# Changes to a helical minibinder against the glycine cleavage H protein

The landmark of this site is a lysine in an exposed loop, the residue that carries the lipoyl cofactor in the bacterial glycine cleavage system H protein. That protein is our target, and the binder is a 66-residue design that meets it with two helices. Every structure and outcome here comes from prediction, and none from measurement.

Target sequence: MSQTRFTEDHEWIKTEGDGPATVGITPYAAEQLGDVVFVELPEVGKSFKKGDEIAVVESVKAASEIYAPVSGKVVEVNGALEDAPGKVNEDAHGAGWFFKLEVADASELDALMDEAAYQKHVD

Starting binder: RSFRKWIDEELRRMLEEYRPEFERIERMGESDEAERLYQELLEQMIEEVAEWRREMKRREEEERRQ

Modelled complex:
């Protein structure tokens, strides 16, 4: 029913049936960044190609660009991160989600790592 | 596009002002006092960034009304 895939740049993308896919960064990425203080989210309605810069995360020590894990159109953003960016550190796969995409090319999901492959990538 | 770049530069300058303070606290070593100062500074930084974001949204709304 649901499936989570991962990029080499530590983005996760979760699909649940026919609805839009949810995107965020992994707990590993959040730990490497440190305490997050700002997230710049994409504009709802805008389309991106796989690999495009789509969001920015700023922490007390570092900044990181977030890349679109697959091509698609942004249909929702997590507005709670504007006032509570620490959710990225506290609950990276849950309340710390960044945005939702309407996936343009589902075959791009097949090229991403599953959880086992991702775990090997970060070990 | 150019307005967004200006916003990014302003935010980065603000965040850079906090970095020496965080580094100073880290050099204090581990202690309850250092942790308290870290959390206070983090909360201040998050609030300042949030207020800055609200101000930028107000400026964008004003410009769109023109």

Near the lysine, K61, the target offers hydrophobic V37, F38 and V60 among acidic D35, E40, E58 and E82. Each mutant changes the binder and is compared with the running best, initially the starting design.

## R53F

The model says R53F leaves the interface about as strong as before. On binder helix 2, R53 lies against target F38 and E82 and hydrogen-bonds to the backbone of V39. Phenylalanine keeps the packing but cannot make that bond, and binder R12 also loses its salt bridge to target E58. Packing may be enough here, but with nothing gained the arginine stays.

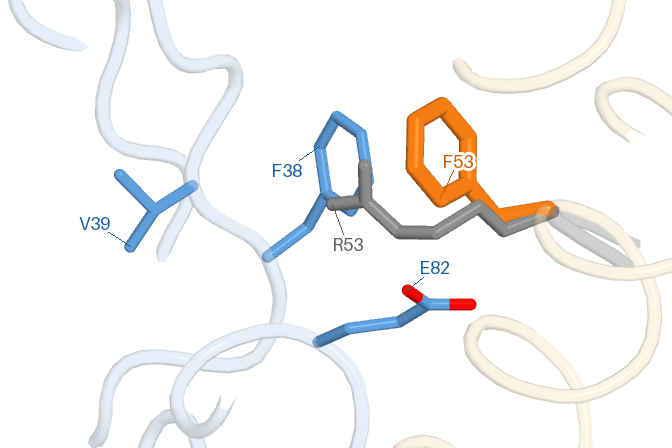
R53F beside target F38, V39 and E82, with the old side chain gray, the new one orange and target residues blue. Dashes in these pictures mark polar contacts in a single prediction; the text goes by what most predictions agree on, which may be fewer bonds.

## Y38R

Y38R is predicted to reduce affinity and is dropped. The helix 2 tyrosine both rests against target D35 and hydrogen-bonds to it, whereas arginine makes only a salt bridge. A complementary charge on a flexible chain seems a poor exchange for the ring and its hydroxyl.

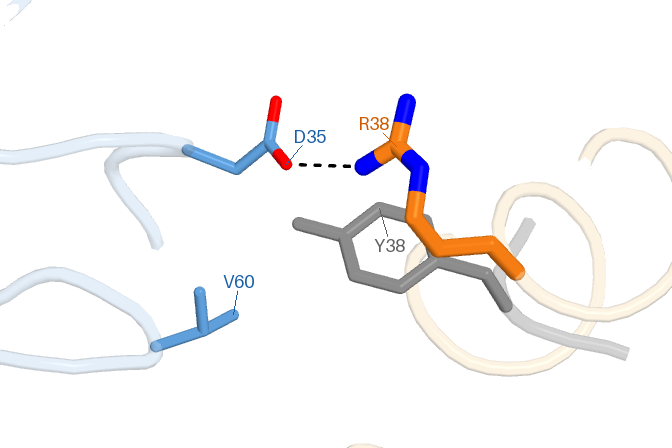
Y38R with target D35 and V60.

## P20A

P20A comes out as a computed improvement on the running best and is carried forward. Neither side chain has a lasting contact with the target. Next door, however, binder R19 now forms a salt bridge with target E58, hydrogen-bonds to the S59 backbone and leans on V60. Binder R12 gives up E58, and binder D8 no longer sits near the like charge of target E40. Proline disrupts helical hydrogen bonding, so its removal plausibly lets helix 1 present R19 to the loop.

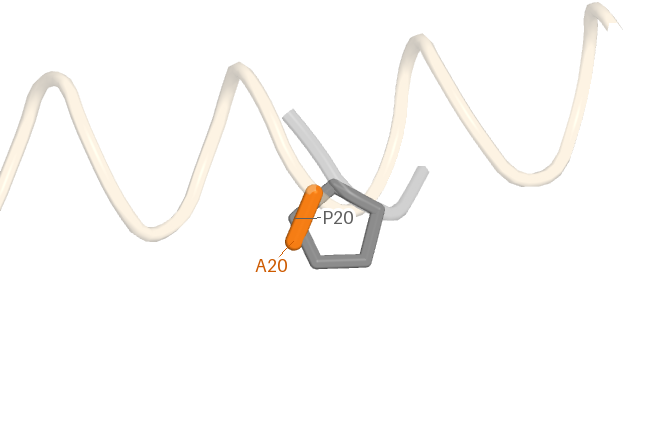
P20A, with no target residue near enough to draw.

## E21R and I46L

From what the model says, E21R with I46L likely enhances binding, and both changes join P20A in the running best. Position 21 on helix 1 stays clear of the target. On helix 2, I46 touches target V37 and P85, while leucine keeps only V37. Binder M45 regains its starting contact with target V60, and binder R54 loses its salt bridge to target D83. Better hydrophobic seating could help, as could less negative charge near an acidic target, but neither change is tested alone.

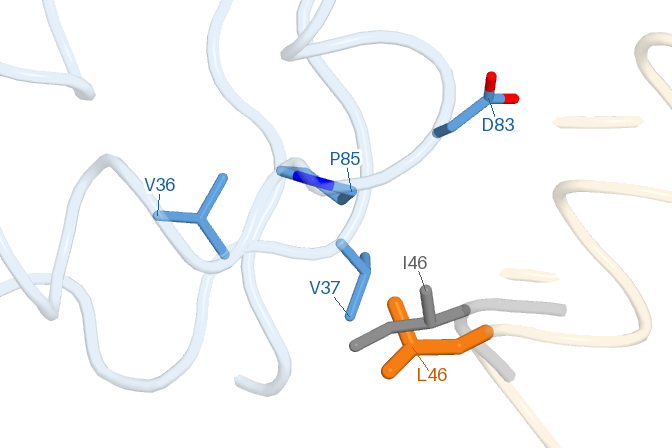
I46L among target V36, V37, D83 and P85.

## M45N and R53Y

The modelled interaction of the M45N and R53Y mutant loses a great deal of strength against the running best, and the pair is discarded. The binder cannot be placed reliably, so there are no new contacts to read. Beforehand, M45 spans target V37 and V60, and R53 has added a salt bridge with target E82 to its original contacts. I suspect the short, polar asparagine suits those valines badly, though the tyrosine may contribute.

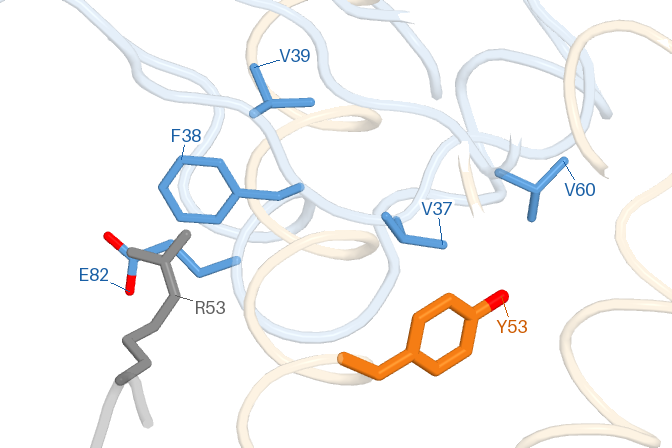
R53Y, laid onto the earlier design's pose, with target V37, F38, V39, V60 and E82.

## R19E and F22V

In the R19E and F22V mutant, the predicted interaction is greatly weakened, and neither change is kept. In the running best, R19 pairs with target E58, hydrogen-bonds to the backbone of S59 and A62, and lies along V60, K61 and A62. Glutamate retains only the K61 contact. Valine scarcely reaches target V60, where F22 sat, although binder L46 picks up target P85. Both the reversed charge and the smaller side chain could loosen the hold on this loop.

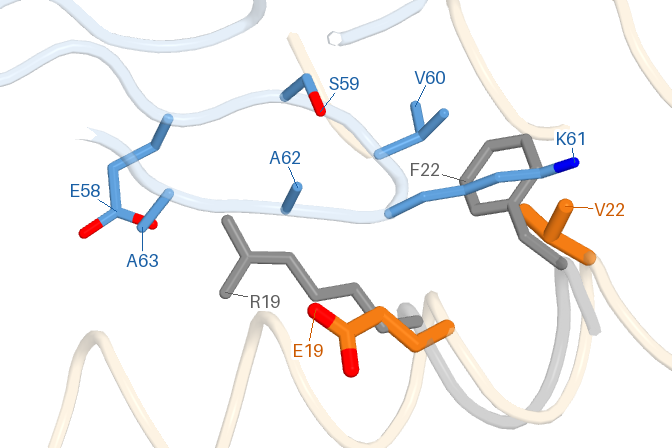
R19E and F22V beside the target stretch from E58 to A63.

## E23A and R59L

The model says E23A with R59L leaves binding much as it is, so the running best stands. Binder positions 23, on helix 1, and 59, on helix 2, make no persistent target contact before or after, which fits the neutral result.

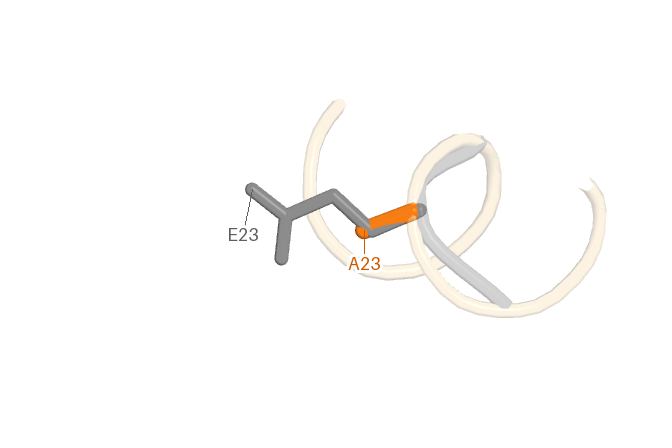
E23A, with no target residue within drawing distance.

## D8M

D8M reads as affinity-neutral in the prediction and is not adopted. The helix 1 aspartate has no settled partner, whereas methionine reaches target F38, and binder R12 recovers its salt bridge to target E58. Binder L11, V49, W52 and R53 already surround that phenylalanine, so further cover may add little.

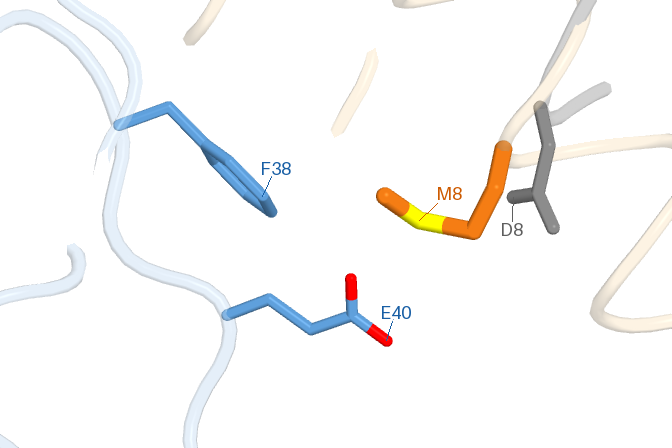
D8M near target F38 and E40.

## Y38A

Y38A is a computed step back from the running best, and the tyrosine stays. Alanine loses both the hydrogen bond and the packing against target D35, with nothing in their place. Taken with Y38R, this suggests the aspartate is best served by a side chain that both covers it and donates a hydrogen bond.

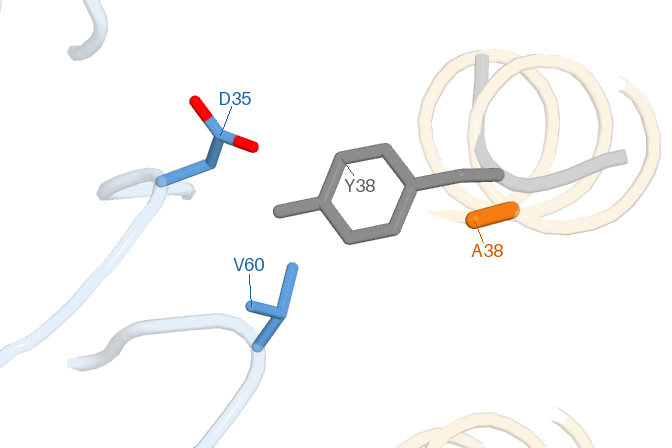
Y38A with target D35 and V60.

## R19K and F22Y

Going by the model, R19K with F22Y likely diminishes binding, so both are set aside. Lysine keeps the salt bridge to target E58 and the packing along the loop, but loses the backbone hydrogen bonds to S59 and A62. Y22 touches target K61 as well as V60. Elsewhere, binder Y38 gains target V60, and binder R53 loses its salt bridge to target E82. Arginine's branched hydrogen-bond donors may matter beyond their charge, although F22Y could share the blame.

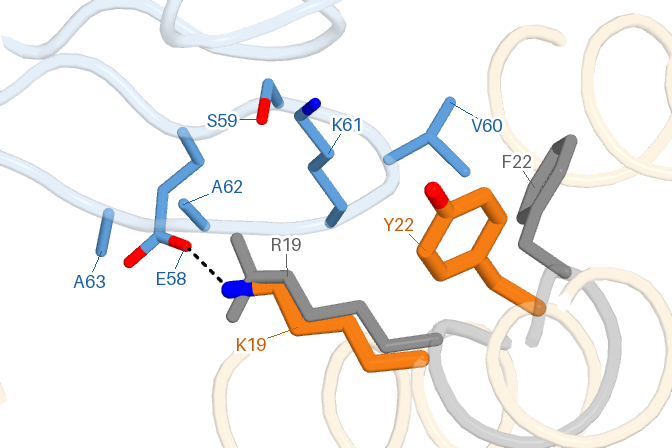
R19K and F22Y against target E58 through A63.

## L11W

The predicted interaction of the L11W mutant keeps roughly the strength of the running best, which is retained. Leucine and tryptophan both contact target F38 from helix 1, and the larger side chain finds no additional partner.

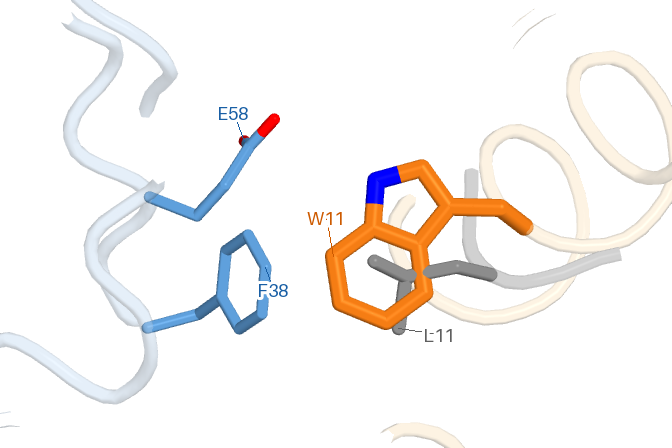
L11W beside target F38 and E58.

## E10K and E23A

In the E10K and E23A mutant, the modelled interaction is preserved, and the changes go no further. Neither helix 1 position engages the target in either form. Simply making the binder more positive does not appear to pay, despite the acidic site.

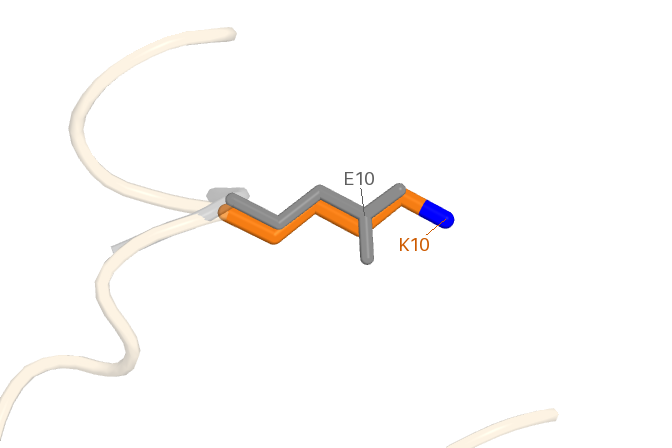
E10K, with no target residue close enough to show.

## F22Q and R53K

The model says F22Q with R53K weakens the interface, and the pair is rejected. Glutamine still meets target V60. Lysine stays against target F38, but trades the V39 backbone bond and the E82 salt bridge and packing for a hydrogen bond to the E82 backbone. The binder shifts: its K57 lets go of target E82, while its R12 and Y38 pick up target E58 and V60 respectively. With so much rearranged, I cannot assign the loss to either change.

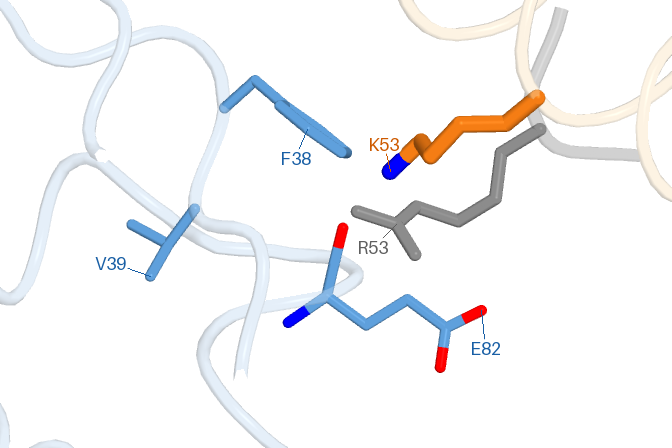
R53K with target F38, V39 and E82.

## L42E

L42E is predicted to be strongly affinity-reducing and is dropped. The helix 2 leucine rests against target D35, and glutamate in the same place sets one negative charge beside another. Binder Y38 loses its packing with D35, and binder R53 its salt bridge to target E82. Repulsion at close quarters is the natural inference.

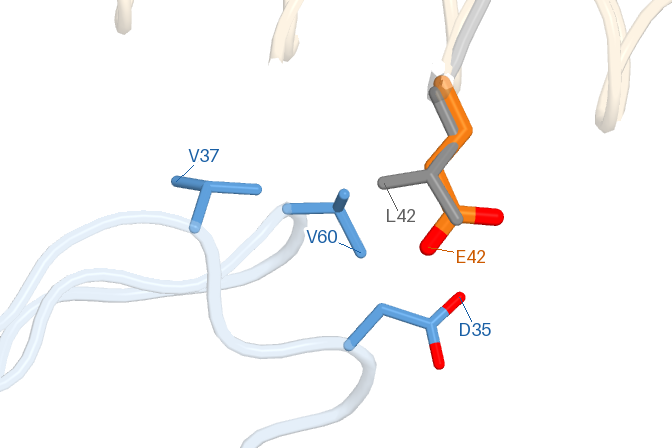
L42E near target D35, V37 and V60.

## L11R and R53M

L11R with R53M computes as essentially no change from the running best, which remains in place. R11 keeps contact with target F38 and adds a salt bridge to E58. M53 still lies against target F38 and E82 but gives up the polar bonds, and binder D8 again approaches target E40. Gains and losses may cancel, or, as R53F hints, packing may be the main job at position 53.

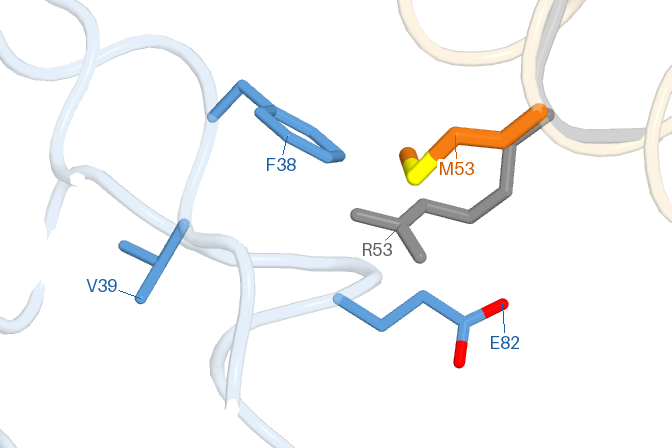
R53M beside target F38, V39 and E82.

## Y38K and K57N

From what the model says, Y38K with K57N likely diminishes binding severely, and neither is kept. Both helix 2 positions disengage, K38 from target D35 and N57 from target E82, while binder F22 gains a contact with target K61. The loss exceeds that of Y38A, which may reflect the missing K57 salt bridge, but K57N is never tested alone.

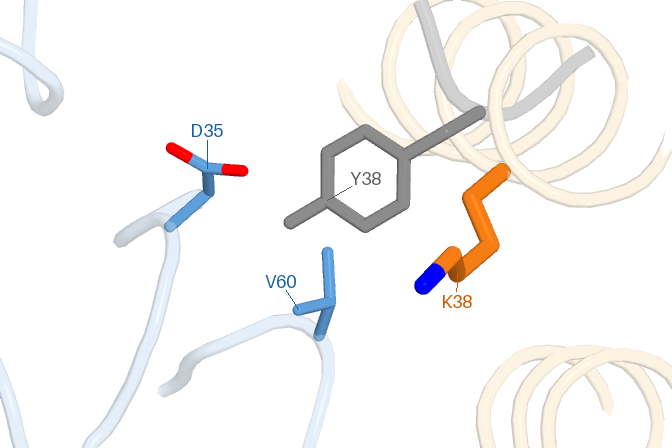
Y38K with target D35 and V60.

## The final design and what the target favors

The best design overall carries P20A, E21R and I46L. It is predicted to bind far better than the start, with a confidently modelled interface.

Final binder: RSFRKWIDEELRRMLEEYRARFERIERMGESDEAERLYQELLEQMLEEVAEWRREMKRREEEERRQ

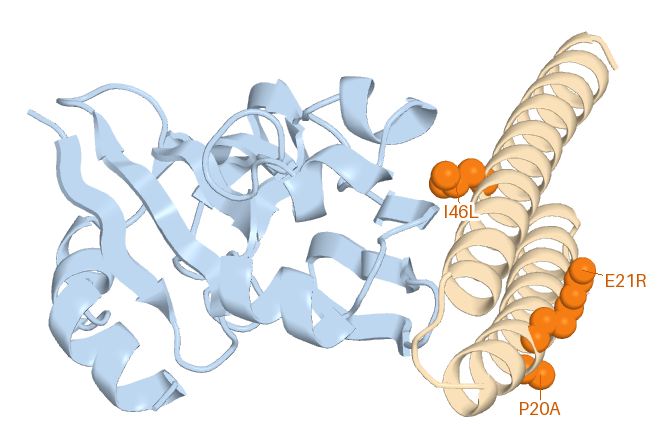
The final complex, with the target pale blue, the binder pale orange and side chains that differ from the start as orange spheres.

On binder helix 1, the predictions favor arginine at 19, pairing with target E58 and bonding to the loop backbone, together with phenylalanine at 22 against target V60, though their separate contributions are unresolved. Alanine is preferred to proline at 20, apparently because it helps position that arginine.

On helix 2, they favor tyrosine at 38 and an uncharged leucine at 42 over target D35. The hydrophobic M45 and L46 cover target V37, and binder K57 pairs with target E82, although the evidence for these positions comes from paired changes. Target F38 is enclosed by binder L11, V49, W52 and R53, and positions 11 and 53 can accept other long or bulky side chains that maintain the packing.

The predictions argue against an acid beside target D35, against replacing binder Y38 with alanine or a basic residue, and, less certainly, against an acid at 19 or small or polar residues at 22 and 45. Extra bulk around target F38, or positive charge added away from the interface, is not expected to improve binding reliably.